# An antibody Fv against a Thorarchaeota DUF5659 protein

The site on this DUF5659 domain-containing protein, from a Thorarchaeota archaeon, mixes aliphatic side chains on strand and helix with charged residues and exposed backbone. A binder has to cover the greasy surface without leaving polar groups stripped of water and unpaired.

Target sequence: MESYKTSDIVLAAYLRLSGCQIIGIEKEGRQGTFVFASVDESLIRTFGLGNATVEPVAFHGAIRQLTTSVRLVDA

Starting Fv: VH: EVQLVESGGGLVQPGGSLRLSCATSGFTSPILFVSWVRQPPGKALEWLGFIQDILGEVTTEYSASVKGRFSISRDNSQSILYLQMNTLRAEDSATYYCARGKNPFSPARYWGQGTSVTVSS VL: DIVMTQSPSSLAVSAGEKVTMSCKSSQSLFSRLHNKNFLAWYQQKPGQSPKLLIYWASTRYSGVPDRFTGSGSGTDFTLTINGVQAEDLAVYYCKQYLSLSTFGGGTKLELK

Every structure here is predicted, and every binding outcome is inferred from those predictions, with nothing measured. Binder residues are labelled heavy or light and numbered sequentially along each chain.

## The light-chain contact and the rim

Trial 1 combines heavy Glu57Tyr with light Leu33Ile. The glutamate grazes target Gln21, while the leucine rests on target Ser3, Tyr4 and Lys5 and makes a backbone hydrogen bond to Lys5. From what the model says, the pair likely diminishes binding sharply. No reliable pose emerges, though branching nearer the backbone might disturb that hydrogen bond.

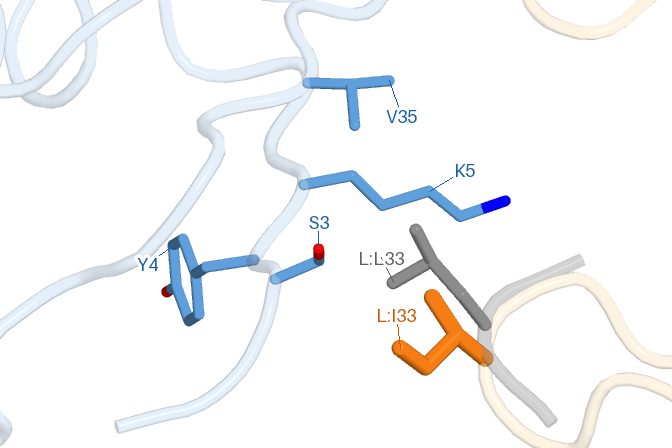
Light Leu33Ile is overlaid on the earlier pose by target Ser3, Tyr4 and Lys5, with the old side chain gray, the new orange and the target blue. Only one of the repeated predictions is pictured each time, with dashes for its possible hydrogen bonds; the text goes by what most predictions agree on, which may be fewer bonds.

Trial 2 makes light Leu33Asp at the same contact, plus heavy Ile54Gly, where isoleucine covers target Ile22, Ile23 and Ile25. For predicted binding, this is highly detrimental. The model cannot place the variant with confidence, plausibly because two hydrophobic contacts go at once.

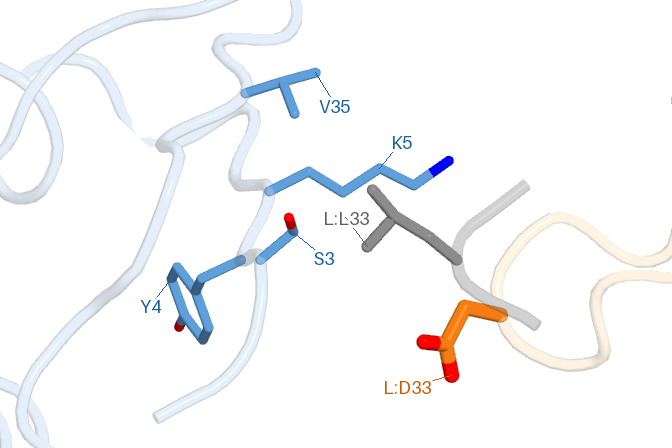
Light Leu33Asp is overlaid on the earlier pose by target Ser3, Tyr4 and Lys5.

Trial 3 introduces heavy Ser29Trp and Gln52Met. The serine only brushes target Leu72 and Val73, and the glutamine target Ile23. According to the prediction, the binder becomes worse at holding the target. Its pose is uncertain, so contacts cannot explain the loss.

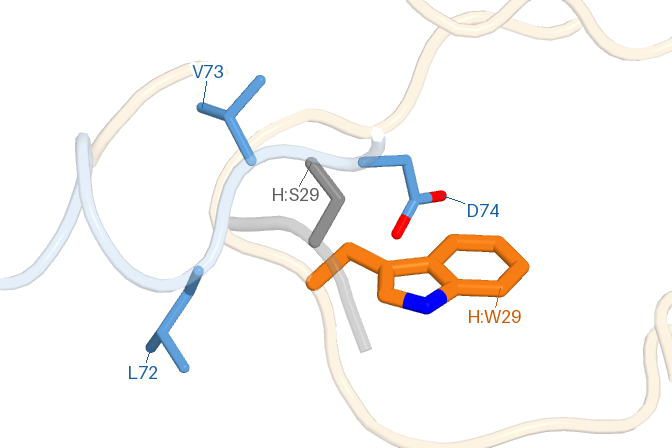
Heavy Ser29Trp appears with target Leu72, Val73 and Asp74.

## The heavy loops along the helix

Trial 4 tests heavy Pro30Ile in CDR-H1, where proline lies against target Ser69, Leu72 and Val73. In this variant, the modelled hold is much weaker. No convincing complex forms. Proline restricts the backbone, which may matter with the neighbouring residues as they stand.

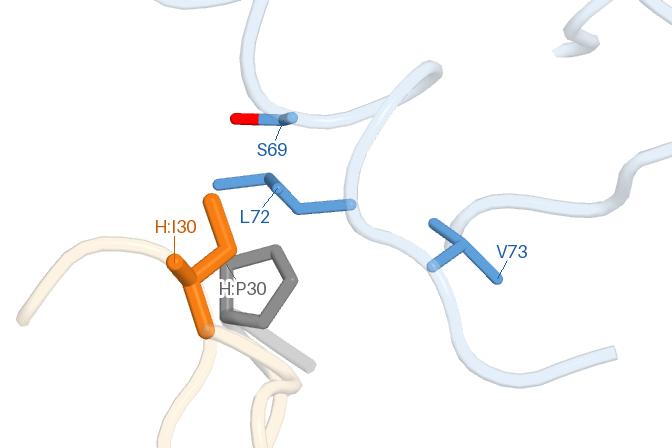
Heavy Pro30Ile appears with target Ser69, Leu72 and Val73.

Trial 5, heavy Ile31Val, shortens a side chain that bridges target Ile25 and Val73. Binding is expected to decrease steeply relative to the running best, still the starting design. The pose is unresolved; in this setting, the missing carbon may leave a gap.

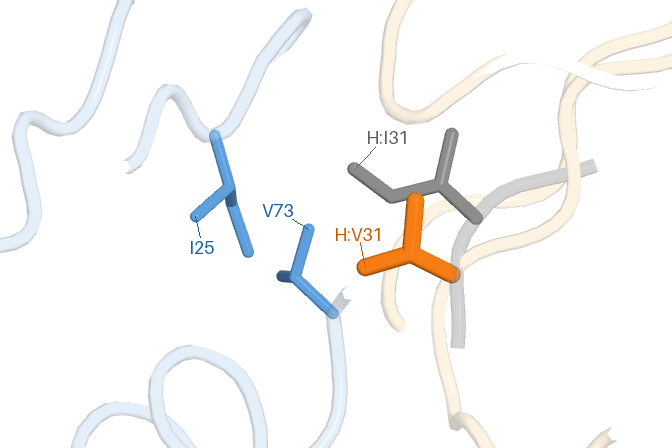
Heavy Ile31Val appears with target Ile25 and Val73.

Trial 6 joins heavy Pro30Leu, at the helix contact, to heavy Lys102Trp and Asn103Phe. The lysine lies along target Asp74 and hydrogen-bonds to the Ala75 backbone; the asparagine skims target Ile23 through Glu26. The model indicates that the set likely cuts binding severely. There is no dependable pose, and both aromatic bulk and the lost lysine are possible causes.

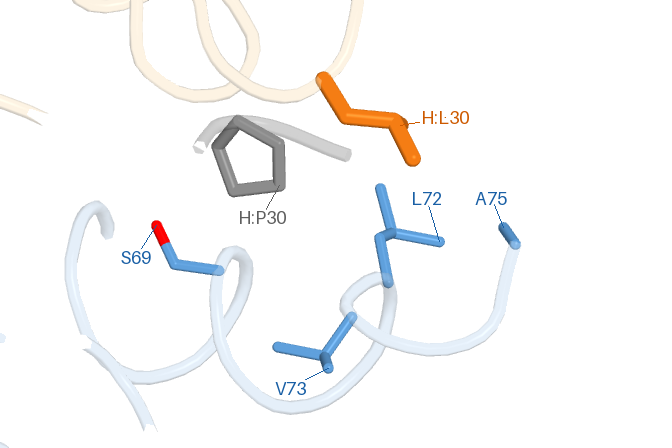
Heavy Pro30Leu appears with target Ser69, Leu72, Val73 and Ala75.

Trial 7 makes heavy Pro30Gln and Ile54Ser, replacing contacts around target Leu72 and Ile23 respectively. The computed effect is strongly detrimental. The Fv finds no clear placement, perhaps because polar groups pay to shed water against these aliphatic surfaces.

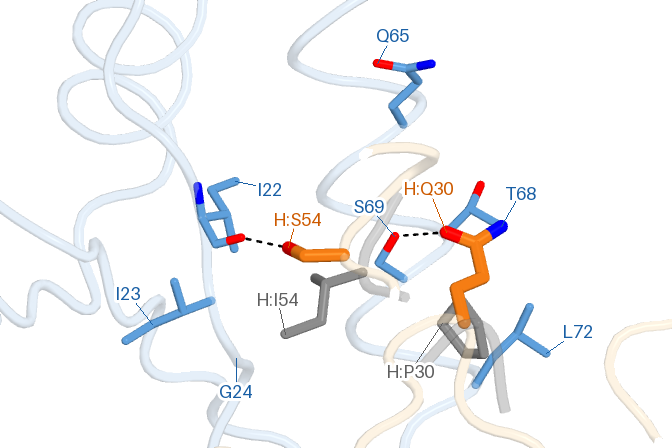
Heavy Pro30Gln and Ile54Ser appear with target Ile22, Ile23, Ser69 and Leu72.

Trial 8 pairs heavy Leu55Thr with heavy Arg109Met. The leucine contacts target Arg16, Ile25 and Gln65, with a backbone hydrogen bond to Arg16; the arginine hardly reaches target Ala75. The prediction makes this binder far worse at holding the target. Its geometry is uncertain, but threonine may be too short and polar to replace leucine.

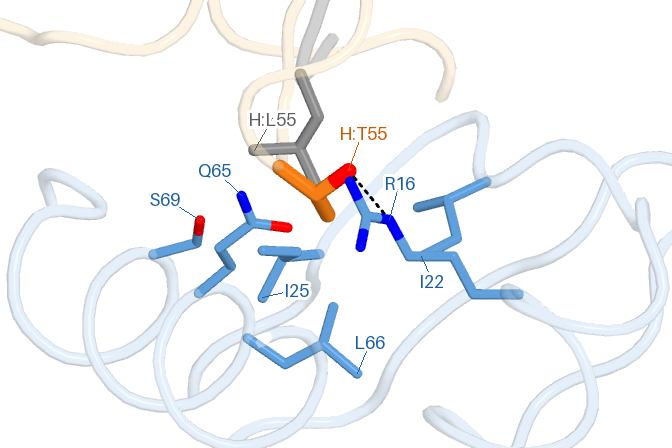
Heavy Leu55Thr appears with target Arg16, Ile25 and Gln65.

Trial 9 combines heavy Pro30Asp, Leu55Tyr and Pro104Ala. The first two alter the contacts around target Leu72 and Arg16, and the third a glancing touch on target Ile23. The variant's predicted hold is much weaker. Without a trustworthy pose, the effects of charge, bulk and loop flexibility cannot be separated.

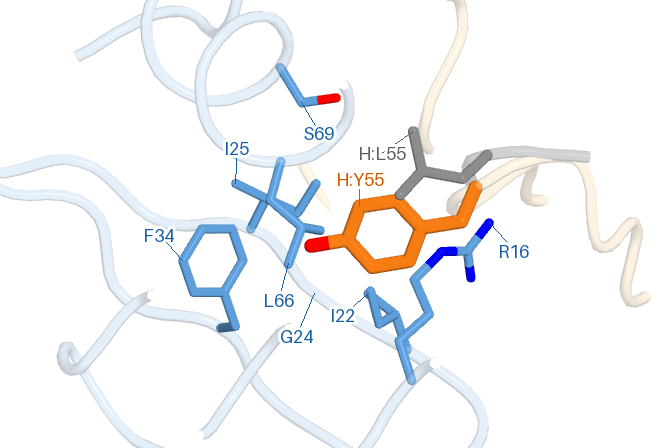
Heavy Leu55Tyr is overlaid on the earlier pose near target Arg16, Ile22 and Ile25.

## The strand beside CDR-H2 and CDR-H3

Trial 10 makes heavy Gln52Asn, where glutamine scarcely meets target Ile23. Binding is expected to increase relative to the running best, and the substitution is carried forward. Asparagine hydrogen-bonds to the target Ile23 backbone, and heavy Glu57 gains a bond to the target Ile22 backbone. Heavy Ile54 adds target Gly24, while heavy Leu55 trades target Ile25 for Ile22. With one methylene fewer, the amide probably sits at a better distance from the strand, letting the loop settle against it.

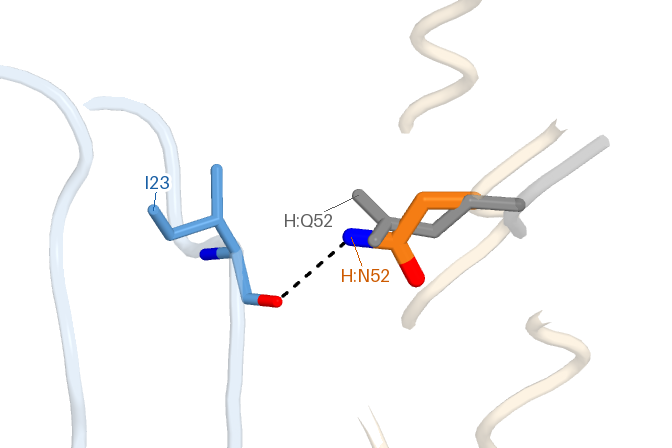
Heavy Gln52Asn appears with target Ile23.

Trial 11 adds heavy Leu55Lys and Phe105Tyr. The leucine now touches target Arg16, Ile22 and Gln65, and the phenylalanine covers target Ile23 and Val35. By the model's account, the pair likely diminishes binding greatly. No firm pose results. Lysine could repel target Arg16, and tyrosine's hydroxyl could lack a partner.

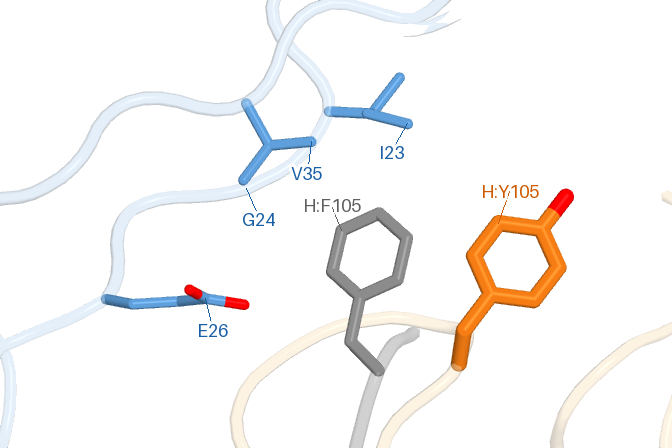
Heavy Phe105Tyr is overlaid on the earlier pose near target Ile23, Glu26 and Val35.

Trial 12 couples heavy Phe105Tyr, at that same patch, with heavy Ile54Leu, where isoleucine spans target Ile22 through Ile25. For modelled binding, this is very detrimental, and the placement is unreliable. Tyrosine is common to this loss and the previous one, but leucine's different branching could also contribute.

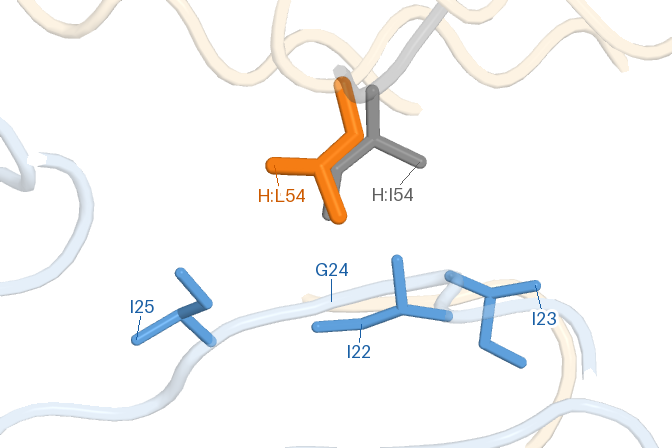
Heavy Ile54Leu appears with target Ile22, Ile23, Gly24 and Ile25.

Trial 13, heavy Arg109Asp, reverses the charge of a CDR-H3 residue that has no persistent target contact in the running best. According to the prediction, the binder becomes far worse at holding the target. No credible pose is found, and direct contacts do not explain the result.

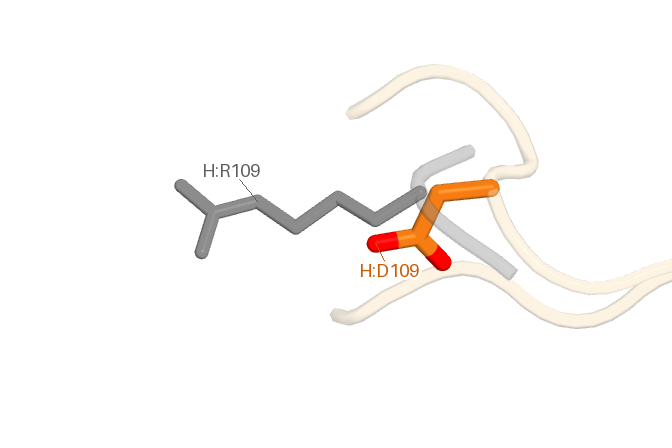
Heavy Arg109Asp is shown with no target residue near enough to draw.

## Aliphatic packing across helix and strands

Trial 14 repeats heavy Pro30Ile, now with heavy Asn52 present; the proline still meets target Ser69, Leu72 and Val73. In this variant, the computed hold is weaker. Isoleucine keeps only Leu72, heavy Ile31 picks up target Ser69, and heavy Ile54 loses target Gly24. This suggests that, with these neighbours, fitting the new side chain shifts the loops.

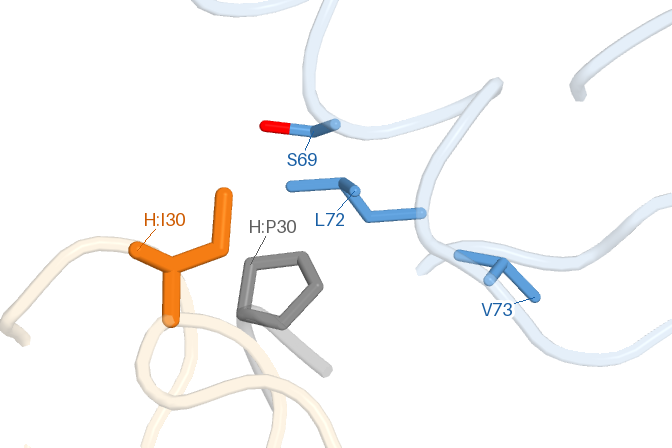
Heavy Pro30Ile is shown beside target Ser69, Leu72 and Val73.

Trial 15 makes heavy Ile31Leu, at the contact with target Ile25 and Val73, and light Leu33Gly, at target Ser3 through Lys5. Binding is expected to fall far below the running best. The complex is poorly defined. Glycine removes the light-chain side chain and may loosen its loop, though the heavy substitution could share the blame.

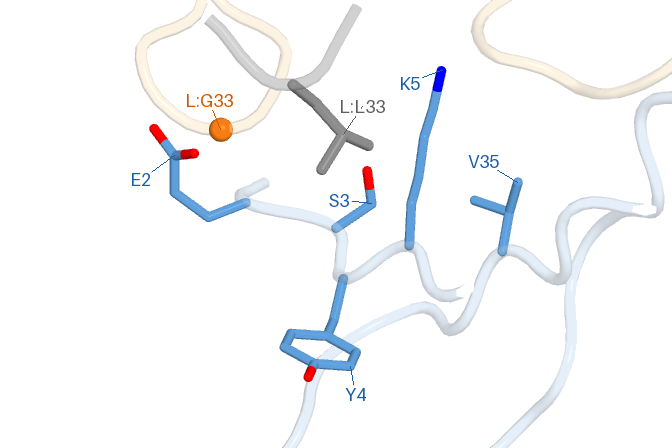
Light Leu33Gly appears with target Ser3, Tyr4, Lys5 and Val35.

Trial 16 combines heavy Ile54Val and Arg109Asp. The isoleucine spans target Ile22 through Ile25, and the arginine has no lasting contact. From what the model says, the pair likely enhances binding, and both join the running best. Valine retains target Ile22, Ile23 and Ile25 but not Gly24, while aspartate makes no steady contact. Heavy Leu55 returns from target Ile22 to Ile25, and heavy Glu57 loses its bond to the Ile22 backbone. Valine may fit well because it keeps beta branching with less bulk, but these contacts do not explain why the aspartate, so costly alone, is now accommodated.

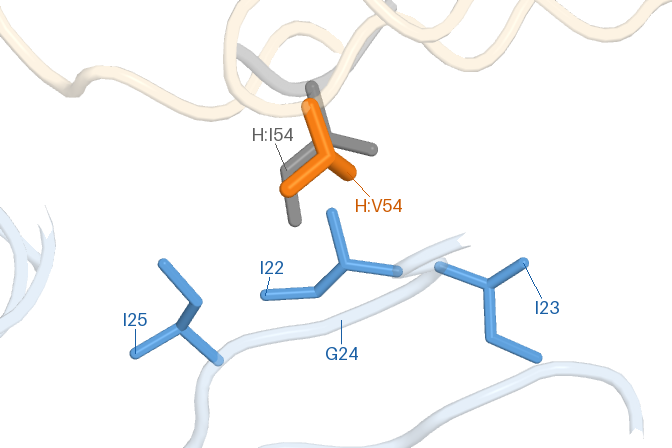
Heavy Ile54Val appears with target Ile22, Ile23, Gly24 and Ile25.

Trial 17 brings together heavy Pro30Ile, Ile31Val and Gly101Ala. The proline touches target Ser69, Leu72 and Val73, the isoleucine target Ile25 and Val73, and the glycine nothing consistently. For predicted binding, the set is beneficial, and all three are kept. Heavy Ile30 rests on target Ser69 and Leu72, heavy Val31 on target Val73, and heavy Phe105 additionally reaches target Glu26. The alanine has no stable target contact. Valine may make room for its enlarged neighbour, or alanine may stiffen CDR-H3, but no variant isolates either effect.

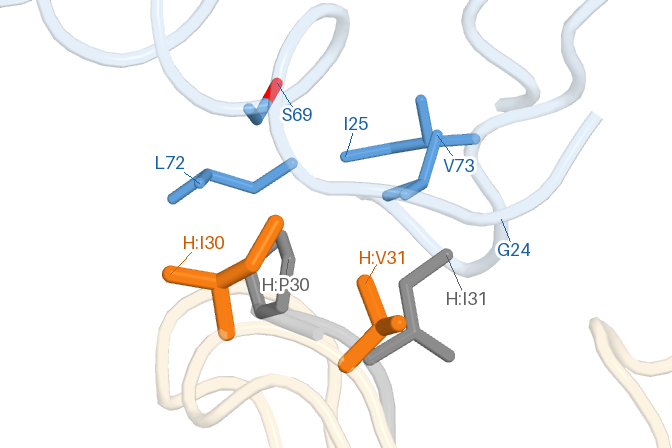
Heavy Pro30Ile and Ile31Val appear with target Ile25, Ser69, Leu72 and Val73.

## The whole interface

The best design is that of trial 17, carrying heavy Pro30Ile, Ile31Val, Gln52Asn, Ile54Val, Gly101Ala and Arg109Asp. Its interface is confidently modelled, and it is predicted to bind far better than the start.

Final Fv: VH: EVQLVESGGGLVQPGGSLRLSCATSGFTSIVLFVSWVRQPPGKALEWLGFINDVLGEVTTEYSASVKGRFSISRDNSQSILYLQMNTLRAEDSATYYCARAKNPFSPADYWGQGTSVTVSS VL: DIVMTQSPSSLAVSAGEKVTMSCKSSQSLFSRLHNKNFLAWYQQKPGQSPKLLIYWASTRYSGVPDRFTGSGSGTDFTLTINGVQAEDLAVYYCKQYLSLSTFGGGTKLELK

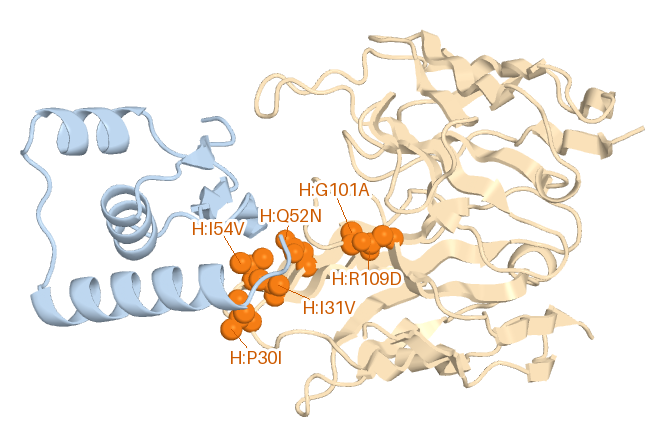
The final complex shows the target in pale blue, the binder in pale orange and the changed side chains as orange spheres.

The predictions favor a closely fitted hydrophobic centre: heavy Val54 and Phe105 around target Ile23, heavy Leu55 against target Arg16, Ile25 and Gln65, and heavy Ile30 and Val31 at the helix end. A short amide at heavy position 52, bonded to the target Ile23 backbone, is the only gain traced to a single substitution.

Around that centre, the favored design pairs charges, heavy Glu57 with target Arg16 and heavy Arg100 with target Asp74. Hydrogen bonds link heavy Thr59 to target Gln21, heavy Lys102 to the target Ala75 backbone, and light His34 to target Glu26. Light Leu33 covers target Ser3 through Lys5.

The predictions argue against polar replacements at the aliphatic contacts, added aromatic bulk, and replacing light Leu33, heavy Leu55 or heavy Phe105, although that evidence comes entirely from combined substitutions. They also favor judging substitutions in context: heavy Pro30Ile, Ile31Val and Arg109Asp each lower computed binding when tried alone, yet all belong to the best design.